Residue replacements in a minibinder against a hemerythrin domain

The target is a hemerythrin HHE cation binding domain-containing protein from Thalassobacillus, possibly a single domain of it. Nothing here is measured: the structures and all effects on binding are model predictions.

Target sequence: MSHECAGIQVESGTKLSAPLQHLKDEHPILLGMMDELEDLAEQLKAVGEAHTNLLRLREEVVLFMEELLPHSEKEEGFLFPMLGSYIGKETGPIVVMEYQHEMAKENFEAYLRGTFDLSETITAKEAEKLYNRVIEGCSILISHFHKEENVLFPMAENMLTDVDKAALMKHYKIS

Starting design: SEEERRSARRQLAFWEEVAKEQKKDVEKLARQIEEVLAAGDESEESRERLISLKLQYIVHHAYYEDSLDRIESYRRALA

The predicted pose of the binder on its target:
């Protein structure tokens, strides 16, 4: 139950204008990809044939990163700095959001590095560590997207000016 | 595993430090809201400032609560 502070409530049902809705609209595709990555990684972790299966998962992680990085850049390059001018950049929500982006990307990048030139003799224990990188990256981002949709984007909609929103539309190339 | 416990301890330390700073932010915003209310200024500028402070408070508080939840989760994992 949200606690009402001075008669203002921030709800996940807030109607978002074009630039914030654009970012939110990218989440279902990314969430669907992460659901599949997480399921695949968990299944493959439970069976043998690590060399083949890690390379199979690698292909899916590459495709996911191709979708994730442009989305992440829109937030890191434009939205987060802009919000930071309103709510602070040195502590608080923006620092958390940037940390979560960094940690999630680090997990997927570590997976990609660990599966580049993958040894045919990789052990089950080594493979488990790599699968867990994908699972952890997904866990971080799923939680992160949920917080954006329920808290950050509604707050941004209420706080950003029309000028701010127009600047985001220009950067995101939305008419 | 021992590696998982080391990772959880590092995460716990991070979120504890984040939460400490978030608490300061939340408390500062609460004081600023109280000061605006206590001034009793009914100007449009004062009302706009109050709305801005309340929005800031809500978002900072939500992230602070999230950090406390993460801290609790890591402490359970390490217990």
């Amino acid at each position: 139950m949200s606690h009402e502070c001075a008669g203002i409530q921030v709800e996940s049902g807030t109607k978002l204008s074009a630039p914030l809705q654009h970012l939110k609209d990218e989440h279902p595709i990314l969430l669907g990809m992460m659901d599949e990555l997480e399921d695949l990684a968990e299944q493959l972790k439970a069976v043998g044939e690590a060399h083949t299966n890690l390379l199979r998962l690698r292909e899916e992680v590459v495709l996911f990163m191709e979708e994730l990085l442009p989305h992440s850049e829109k937030e890191e390059g434009f939205l987060f700095p802009m919000l930071g001018s309103y709510i602070g950049k040195e502590t608080g929500p923006i620092v958390v959001m940037e940390y979560q982006h960094e940690m999630a990307k680090e997990n997927f990048e570590a997976y990609l590095r660990g599966t580049f030139d993958l040894s045919e003799t990789i052990t089950a224990k080594e493979a488990e560590k790599l699968y867990n990188r994908v699972i952890e990256g997904c866990s971080i981002l799923i939680s992160h997207f949920h917080k954006e949709e329920n808290v950050l984007f509604p707050m941004a909609e209420n706080m950003l000016t029309d000028v701010d929103k127009a600047a985001l539309m220009k950067h995101y190339k939305i008419s | 595993s021992e590696e998982e416990r080391r990772s959880a301890r590092r995460q716990l330390a991070f979120w504890e430090e984040v939460a400490k700073e978030q608490k300061k932010d939340v408390e500062k915003l609460a004081r600023q809201i109280e000061e605006v209310l206590a001034a009793g200024d009914e100007s449009e500028e004062s009302r706009e400032r109050l709305i801005s402070l309340k929005l800031q408070y809500i978002v900072h508080h939500a992230y602070y609560e999230d950090s406390l939840d993460r801290i609790e989760s890591y402490r359970r994992a390490l217990a």

The 79-residue binder lays two helices against the target. Helix 1 runs past the target's Thr91, Val96 and Tyr99. Helix 2 reaches from the target's N-terminal loop, around Ile8 and Val10, across a largely nonpolar surface formed by Ile87, Pro93, Val151 and Met155, and on to Lys147. Replacements always refer to the binder. Each variant is built on and compared with the incumbent, the best design so far.

With Lys54Gly/Asp66Glu in place, the binder is predicted to bind far worse, and no reliable pose emerges. In the incumbent, Lys54 rests on the target's Ala6 and Ile8, and Asp66 on its Lys147. Glycine removes a side chain and tends to loosen a helix, while glutamate pushes the charge outward. Either could be responsible.

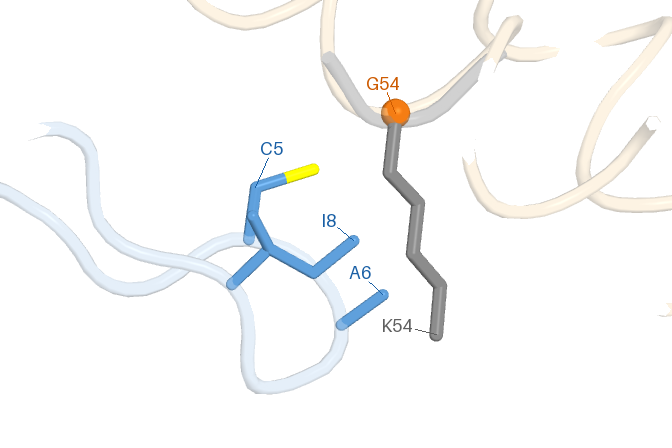
Lys54Gly, overlaid on the earlier pose near target Cys5, Ala6 and Ile8, with the old side chain gray, the new residue orange and the target blue. In every panel, a dashed line is a polar contact in that particular model; the text follows the consensus of the predictions, so the two can differ.

The prediction for Gln56Glu is that binding is sharply down, with no dependable placement. Gln56 only grazes the target's Tyr86, Ile87 and Met159. The shape hardly changes, so the likely cost is a negative charge beside nonpolar groups.

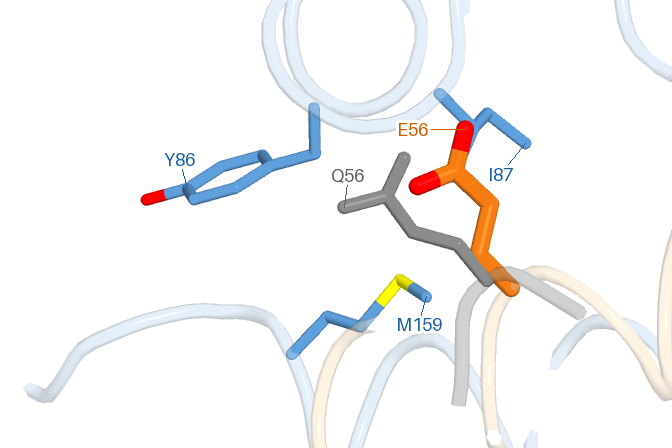
Gln56Glu beside target Tyr86, Ile87 and Met159.

Should Ala62Val be made, recognition is expected to improve. Alanine touches the target's Val151, and valine keeps that contact while reaching its His3, plausibly filling spare room. Some neighboring contacts fade, but the binder's Phe14 and Val18 gain packing on the target's Val95 and Val96. This variant becomes the incumbent.

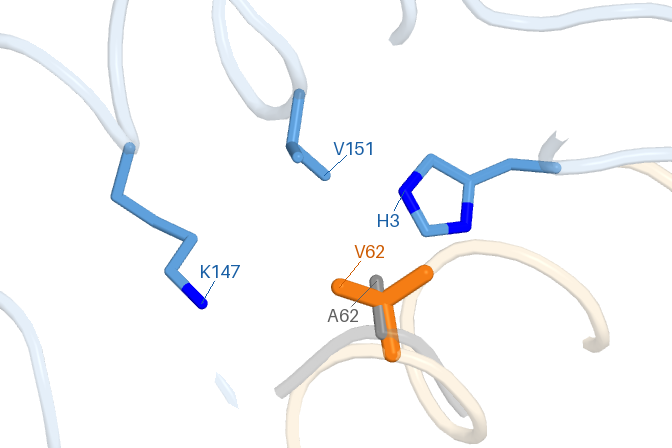
Ala62Val among target His3, Lys147 and Val151.

Carrying Phe14Trp, the binder is predicted to bind less well. Both rings lie on the target's Val95 and Tyr99, so the extra bulk finds no new partner. It may displace helix 1, since the binder's Val18 leaves the target's Val96 and its Gln22 loses a hydrogen bond to the target's Gly92 backbone.

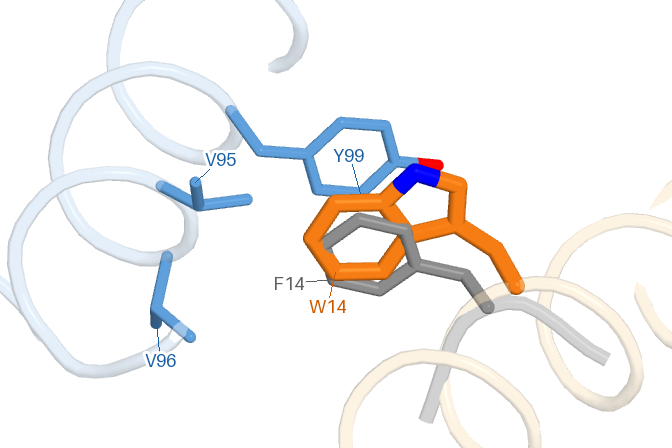
Phe14Trp near target Val95, Val96 and Tyr99.

For Gln22Phe/Leu55Asp/Asp66Ala, computed binding falls steeply and the pose is uncertain. Phenylalanine cannot make Gln22's hydrogen bond to target Gly92, and alanine cannot make Asp66's salt bridge to target Lys147. Aspartate brings charge where Leu55 meets target Ile8, Asn158 and Met159. The three effects cannot be separated.

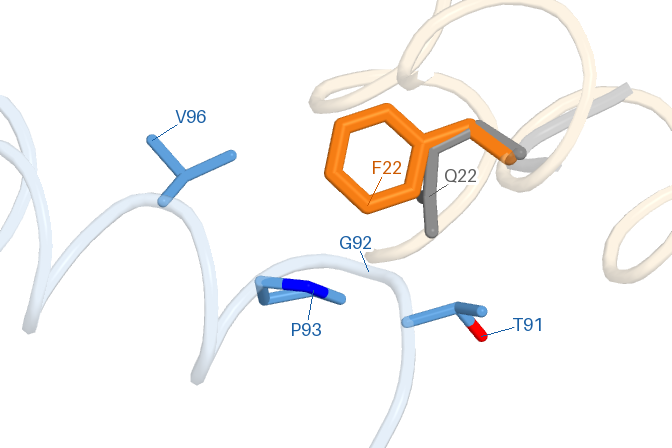
Gln22Phe, overlaid on the earlier pose near target Thr91, Gly92, Pro93 and Val96.

If Trp15Phe is made, modelled recognition deteriorates greatly. Tryptophan sits against the target's Val96, whereas phenylalanine only brushes Val96, Tyr99 and Gln100. The binder's Val18 contact and Gln22 hydrogen bond also disappear. In this pose, the smaller ring seems too short to seat helix 1.

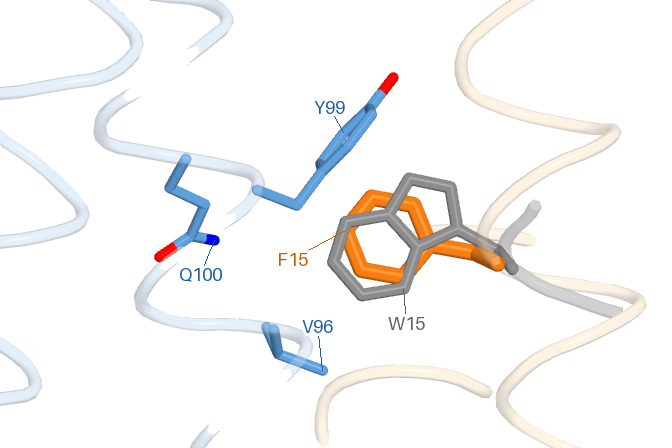
Trp15Phe near target Val96, Tyr99 and Gln100.

With Asp25Asn, the binder is expected to bind more weakly. Aspartate hydrogen-bonds to the target's Thr91, while asparagine hardly reaches it, and helix 2 loses some contact with the target's N-terminal loop. A carboxylate is probably the better acceptor here.

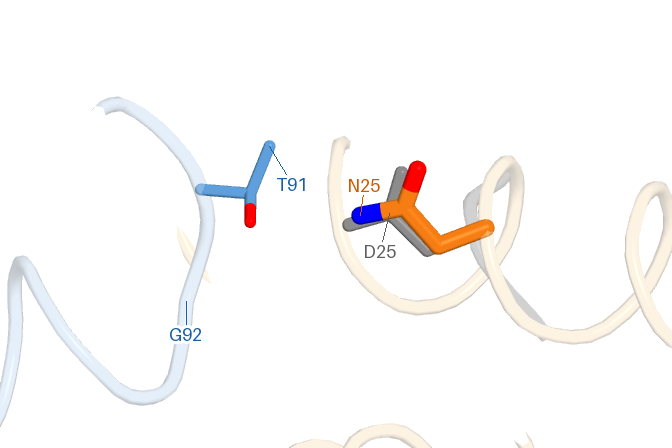
Asp25Asn beside target Thr91 and Gly92.

The call for Lys54Glu/Leu55Val is a large drop in predicted binding. Lysine spans the target's Cys5, Ala6 and Ile8, but glutamate retains only Cys5. Valine trades leucine's contact with target Asn158 for Met155, and hydrogen bonds to the target's Thr91, Ile87 and Ser143 vanish. Shorter side chains may seat helix 2 poorly, though neither replacement is tested alone.

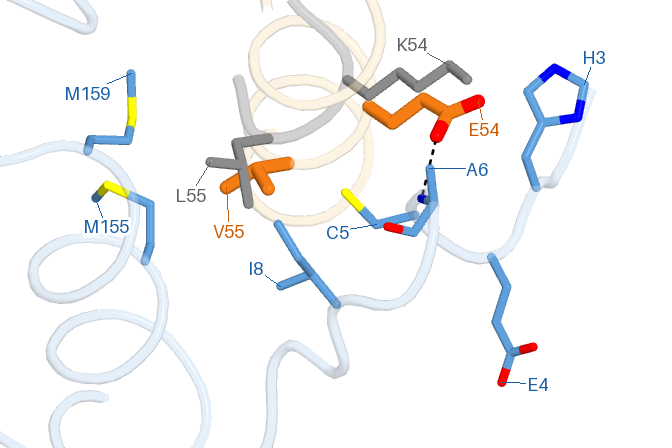
Lys54Glu/Leu55Val with target His3, Glu4, Cys5, Ala6, Ile8, Met155 and Met159.

Should Asp25Tyr be made, computed recognition declines. The ring leans on the target's Thr91 but gives up the hydrogen bond. Together with the asparagine result, this suggests that the bond matters more than mere contact in this pose.

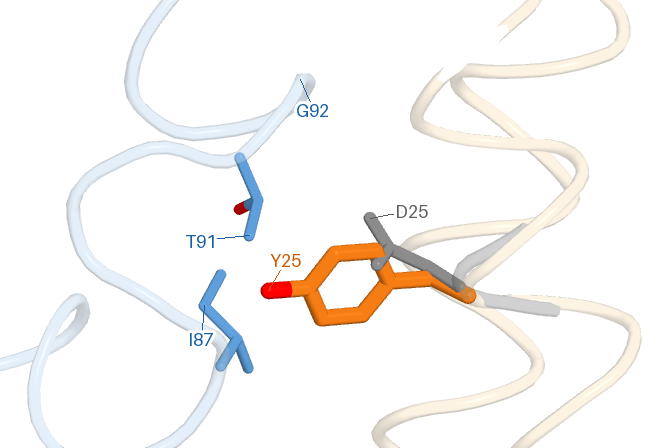
Asp25Tyr near target Ile87, Thr91 and Gly92.

With Tyr57Phe in place, the binder is predicted to bind much worse. Either ring touches the target's Cys5, although the binder's Lys54 now loses its own contact there. Only a hydroxyl is removed, and the contacts do not explain so large an effect.

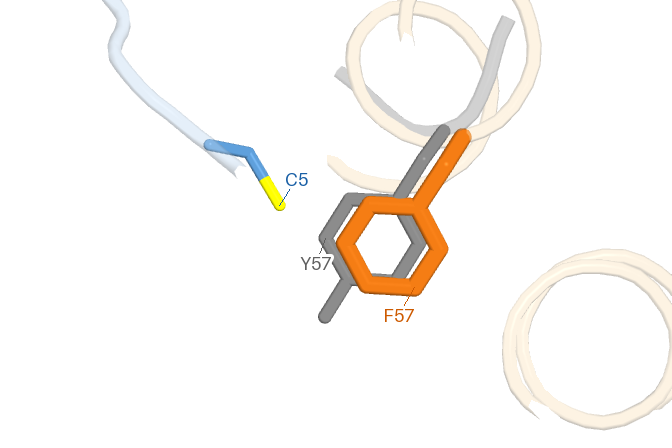
Tyr57Phe beside target Cys5.

For Gln11Tyr/Val59Ala/His61Lys, predicted binding is up. Tyrosine gives up Gln11's hydrogen bond to target Tyr99 and finds no steady partner. Alanine keeps Val59's contact with target Met155 but leaves Pro93. Lysine reaches target Cys5, where histidine had no lasting contact. The pose shifts, bringing the binder's Trp15 onto target Tyr99, its Val18 onto Thr91 and its Ser52 into a hydrogen bond with Asn158. The gain may come from this reseating, and no single replacement can be credited. All three enter the incumbent.

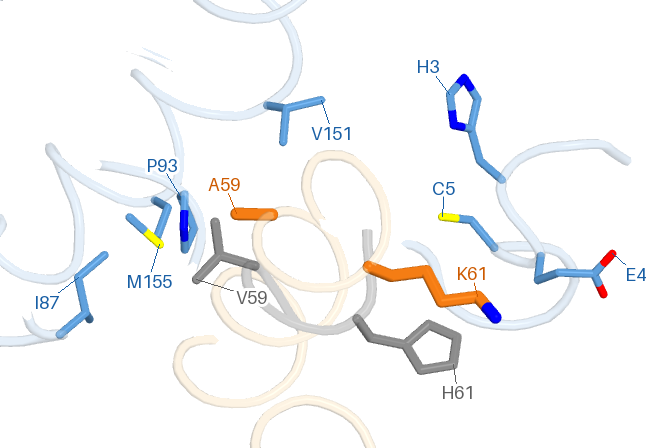
Val59Ala and His61Lys with target His3, Glu4, Cys5, Ile87, Pro93, Val151 and Met155.

If Trp15Glu/Glu65Pro is made, recognition is expected to deteriorate severely, and the model finds no convincing pose. Glutamate puts a charge where tryptophan covers the target's Val95, Val96 and Tyr99. Glu65 has no steady target contact, but proline there could kink helix 2. Both are plausible causes.

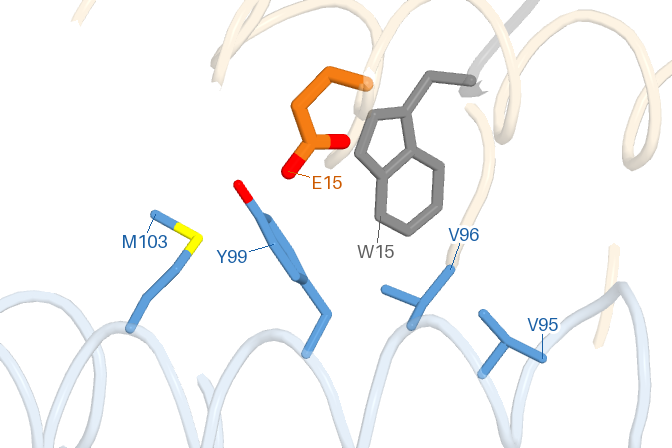
Trp15Glu near target Val95, Val96, Tyr99 and Met103.

Carrying Leu55Ile/Gln56Lys, the binder is predicted to bind far less well. Leucine now nestles among the target's Val10, Pro154, Met155 and Asn158, and isoleucine loses Val10 and Pro154. Lysine keeps Gln56's contact with target Met159 but leaves Met155. Altered branching, added charge or both may spoil the fit.

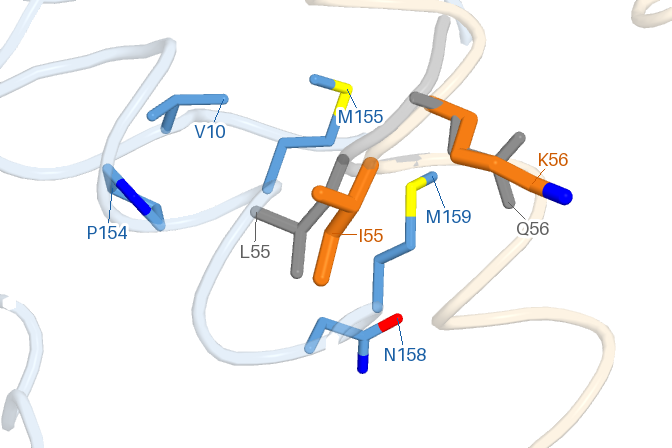
Leu55Ile/Gln56Lys with target Val10, Pro154, Met155, Asn158 and Met159.

The prediction for Trp15Phe/Lys24Ala is that binding is roughly flat. Position 24 has no steady contact either way. Phenylalanine leaves the target's Val95 and Val96, keeps Tyr99 and gains Met103. The binder's Tyr11 joins it there, and its Arg10 forms a salt bridge with target Glu106. These gains may offset the losses, suggesting that the earlier cost of Trp15Phe depends on the pose and surrounding residues. The incumbent stays.

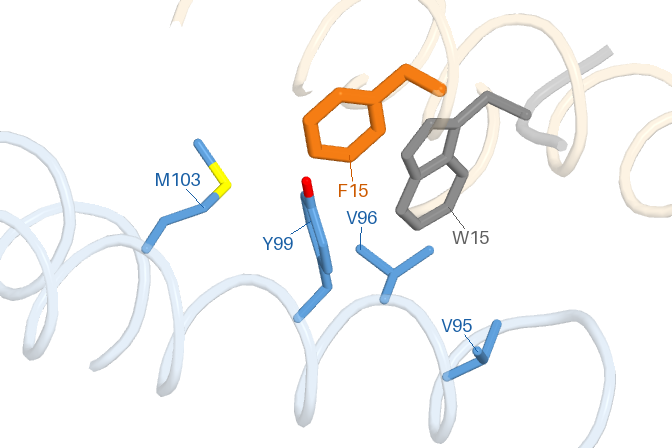
Trp15Phe near target Val95, Val96, Tyr99 and Met103.

Should Leu55Arg be made, modelled recognition worsens markedly. Arginine retains leucine's partners and adds hydrogen bonds to the target's Thr14 and Asn158, while the binder's Ser52 loses its bond to Asn158. The new bonds probably fail to repay the cost of placing a charge in a mostly nonpolar niche.

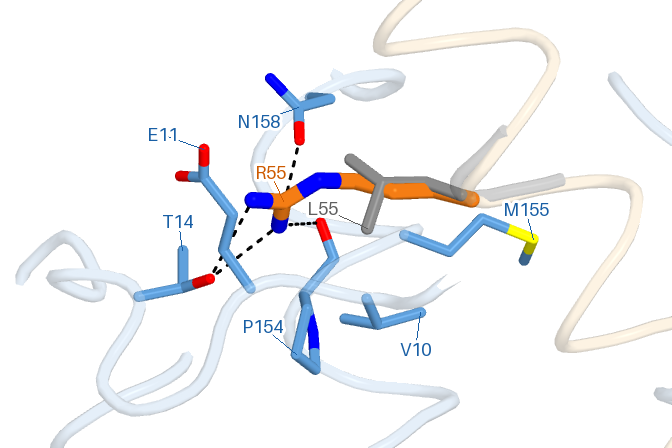
Leu55Arg with target Val10, Glu11, Thr14, Pro154, Met155 and Asn158.

With Glu17Phe/His60Trp in place, the binder is predicted to bind better. Glu17 has no steady contact, whereas phenylalanine lies against the target's Thr91. Tryptophan keeps histidine's contacts with target Ile87 and Pro93 and extends to Gly92. The binder's Gln22 gains a hydrogen bond to the Thr91 backbone, while its Ala59 leaves target Met155. The rings plausibly cover this loop more fully, though their separate shares are unknown. Both are kept.

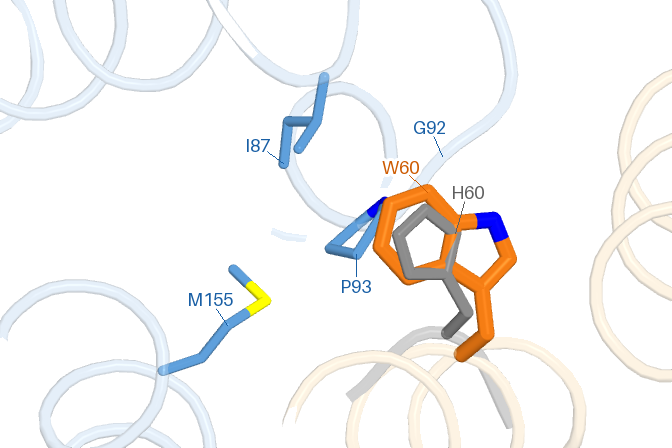
His60Trp with target Ile87, Gly92, Pro93 and Met155.

This last incumbent is the best design overall, carrying Gln11Tyr/Glu17Phe/Val59Ala/His60Trp/His61Lys/Ala62Val. Its interface is modelled with confidence, and its predicted binding is far better than that of the starting design.

Final design: SEEERRSARRYLAFWEFVAKEQKKDVEKLARQIEEVLAAGDESEESRERLISLKLQYIAWKVYYEDSLDRIESYRRALA

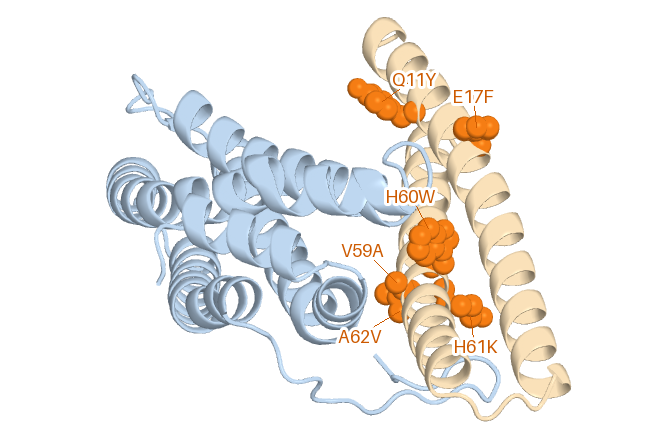
The final complex, with the target pale blue, the binder pale orange and side chains that differ from the start as orange spheres.

The predictions favor close nonpolar packing edged by polar bonds. On binder helix 1, that means Phe14 on target Val95 and a large aromatic at 15 over Val96 and Tyr99, with tryptophan the safer choice. Around the target's Thr91 to Pro93, they favor the binder's Phe17 and Trp60 as a pair, with Gln22 bonding to the backbone. Asp25 is preferred over asparagine or tyrosine in the earlier pose, although it is not among the final contacts.

On binder helix 2, the favored residues are leucine at 55 between target Val10 and Met155, neutral glutamine at 56 beside Met159, tyrosine at 57 by Cys5 and valine at 62 against Val151. The binder's Lys54 on target Ile8, Tyr63 on Pro93 and Val96, and Asp66 paired with Lys147 also carry the modelled interface, though none is tested alone. The predictions argue against charge at 55 or 56, extra bulk at 14 and removal of the Tyr57 hydroxyl. Less certainly, because they appear only in combinations, they disfavor valine or isoleucine at 55, charge at 15, and glycine or proline within helix 2.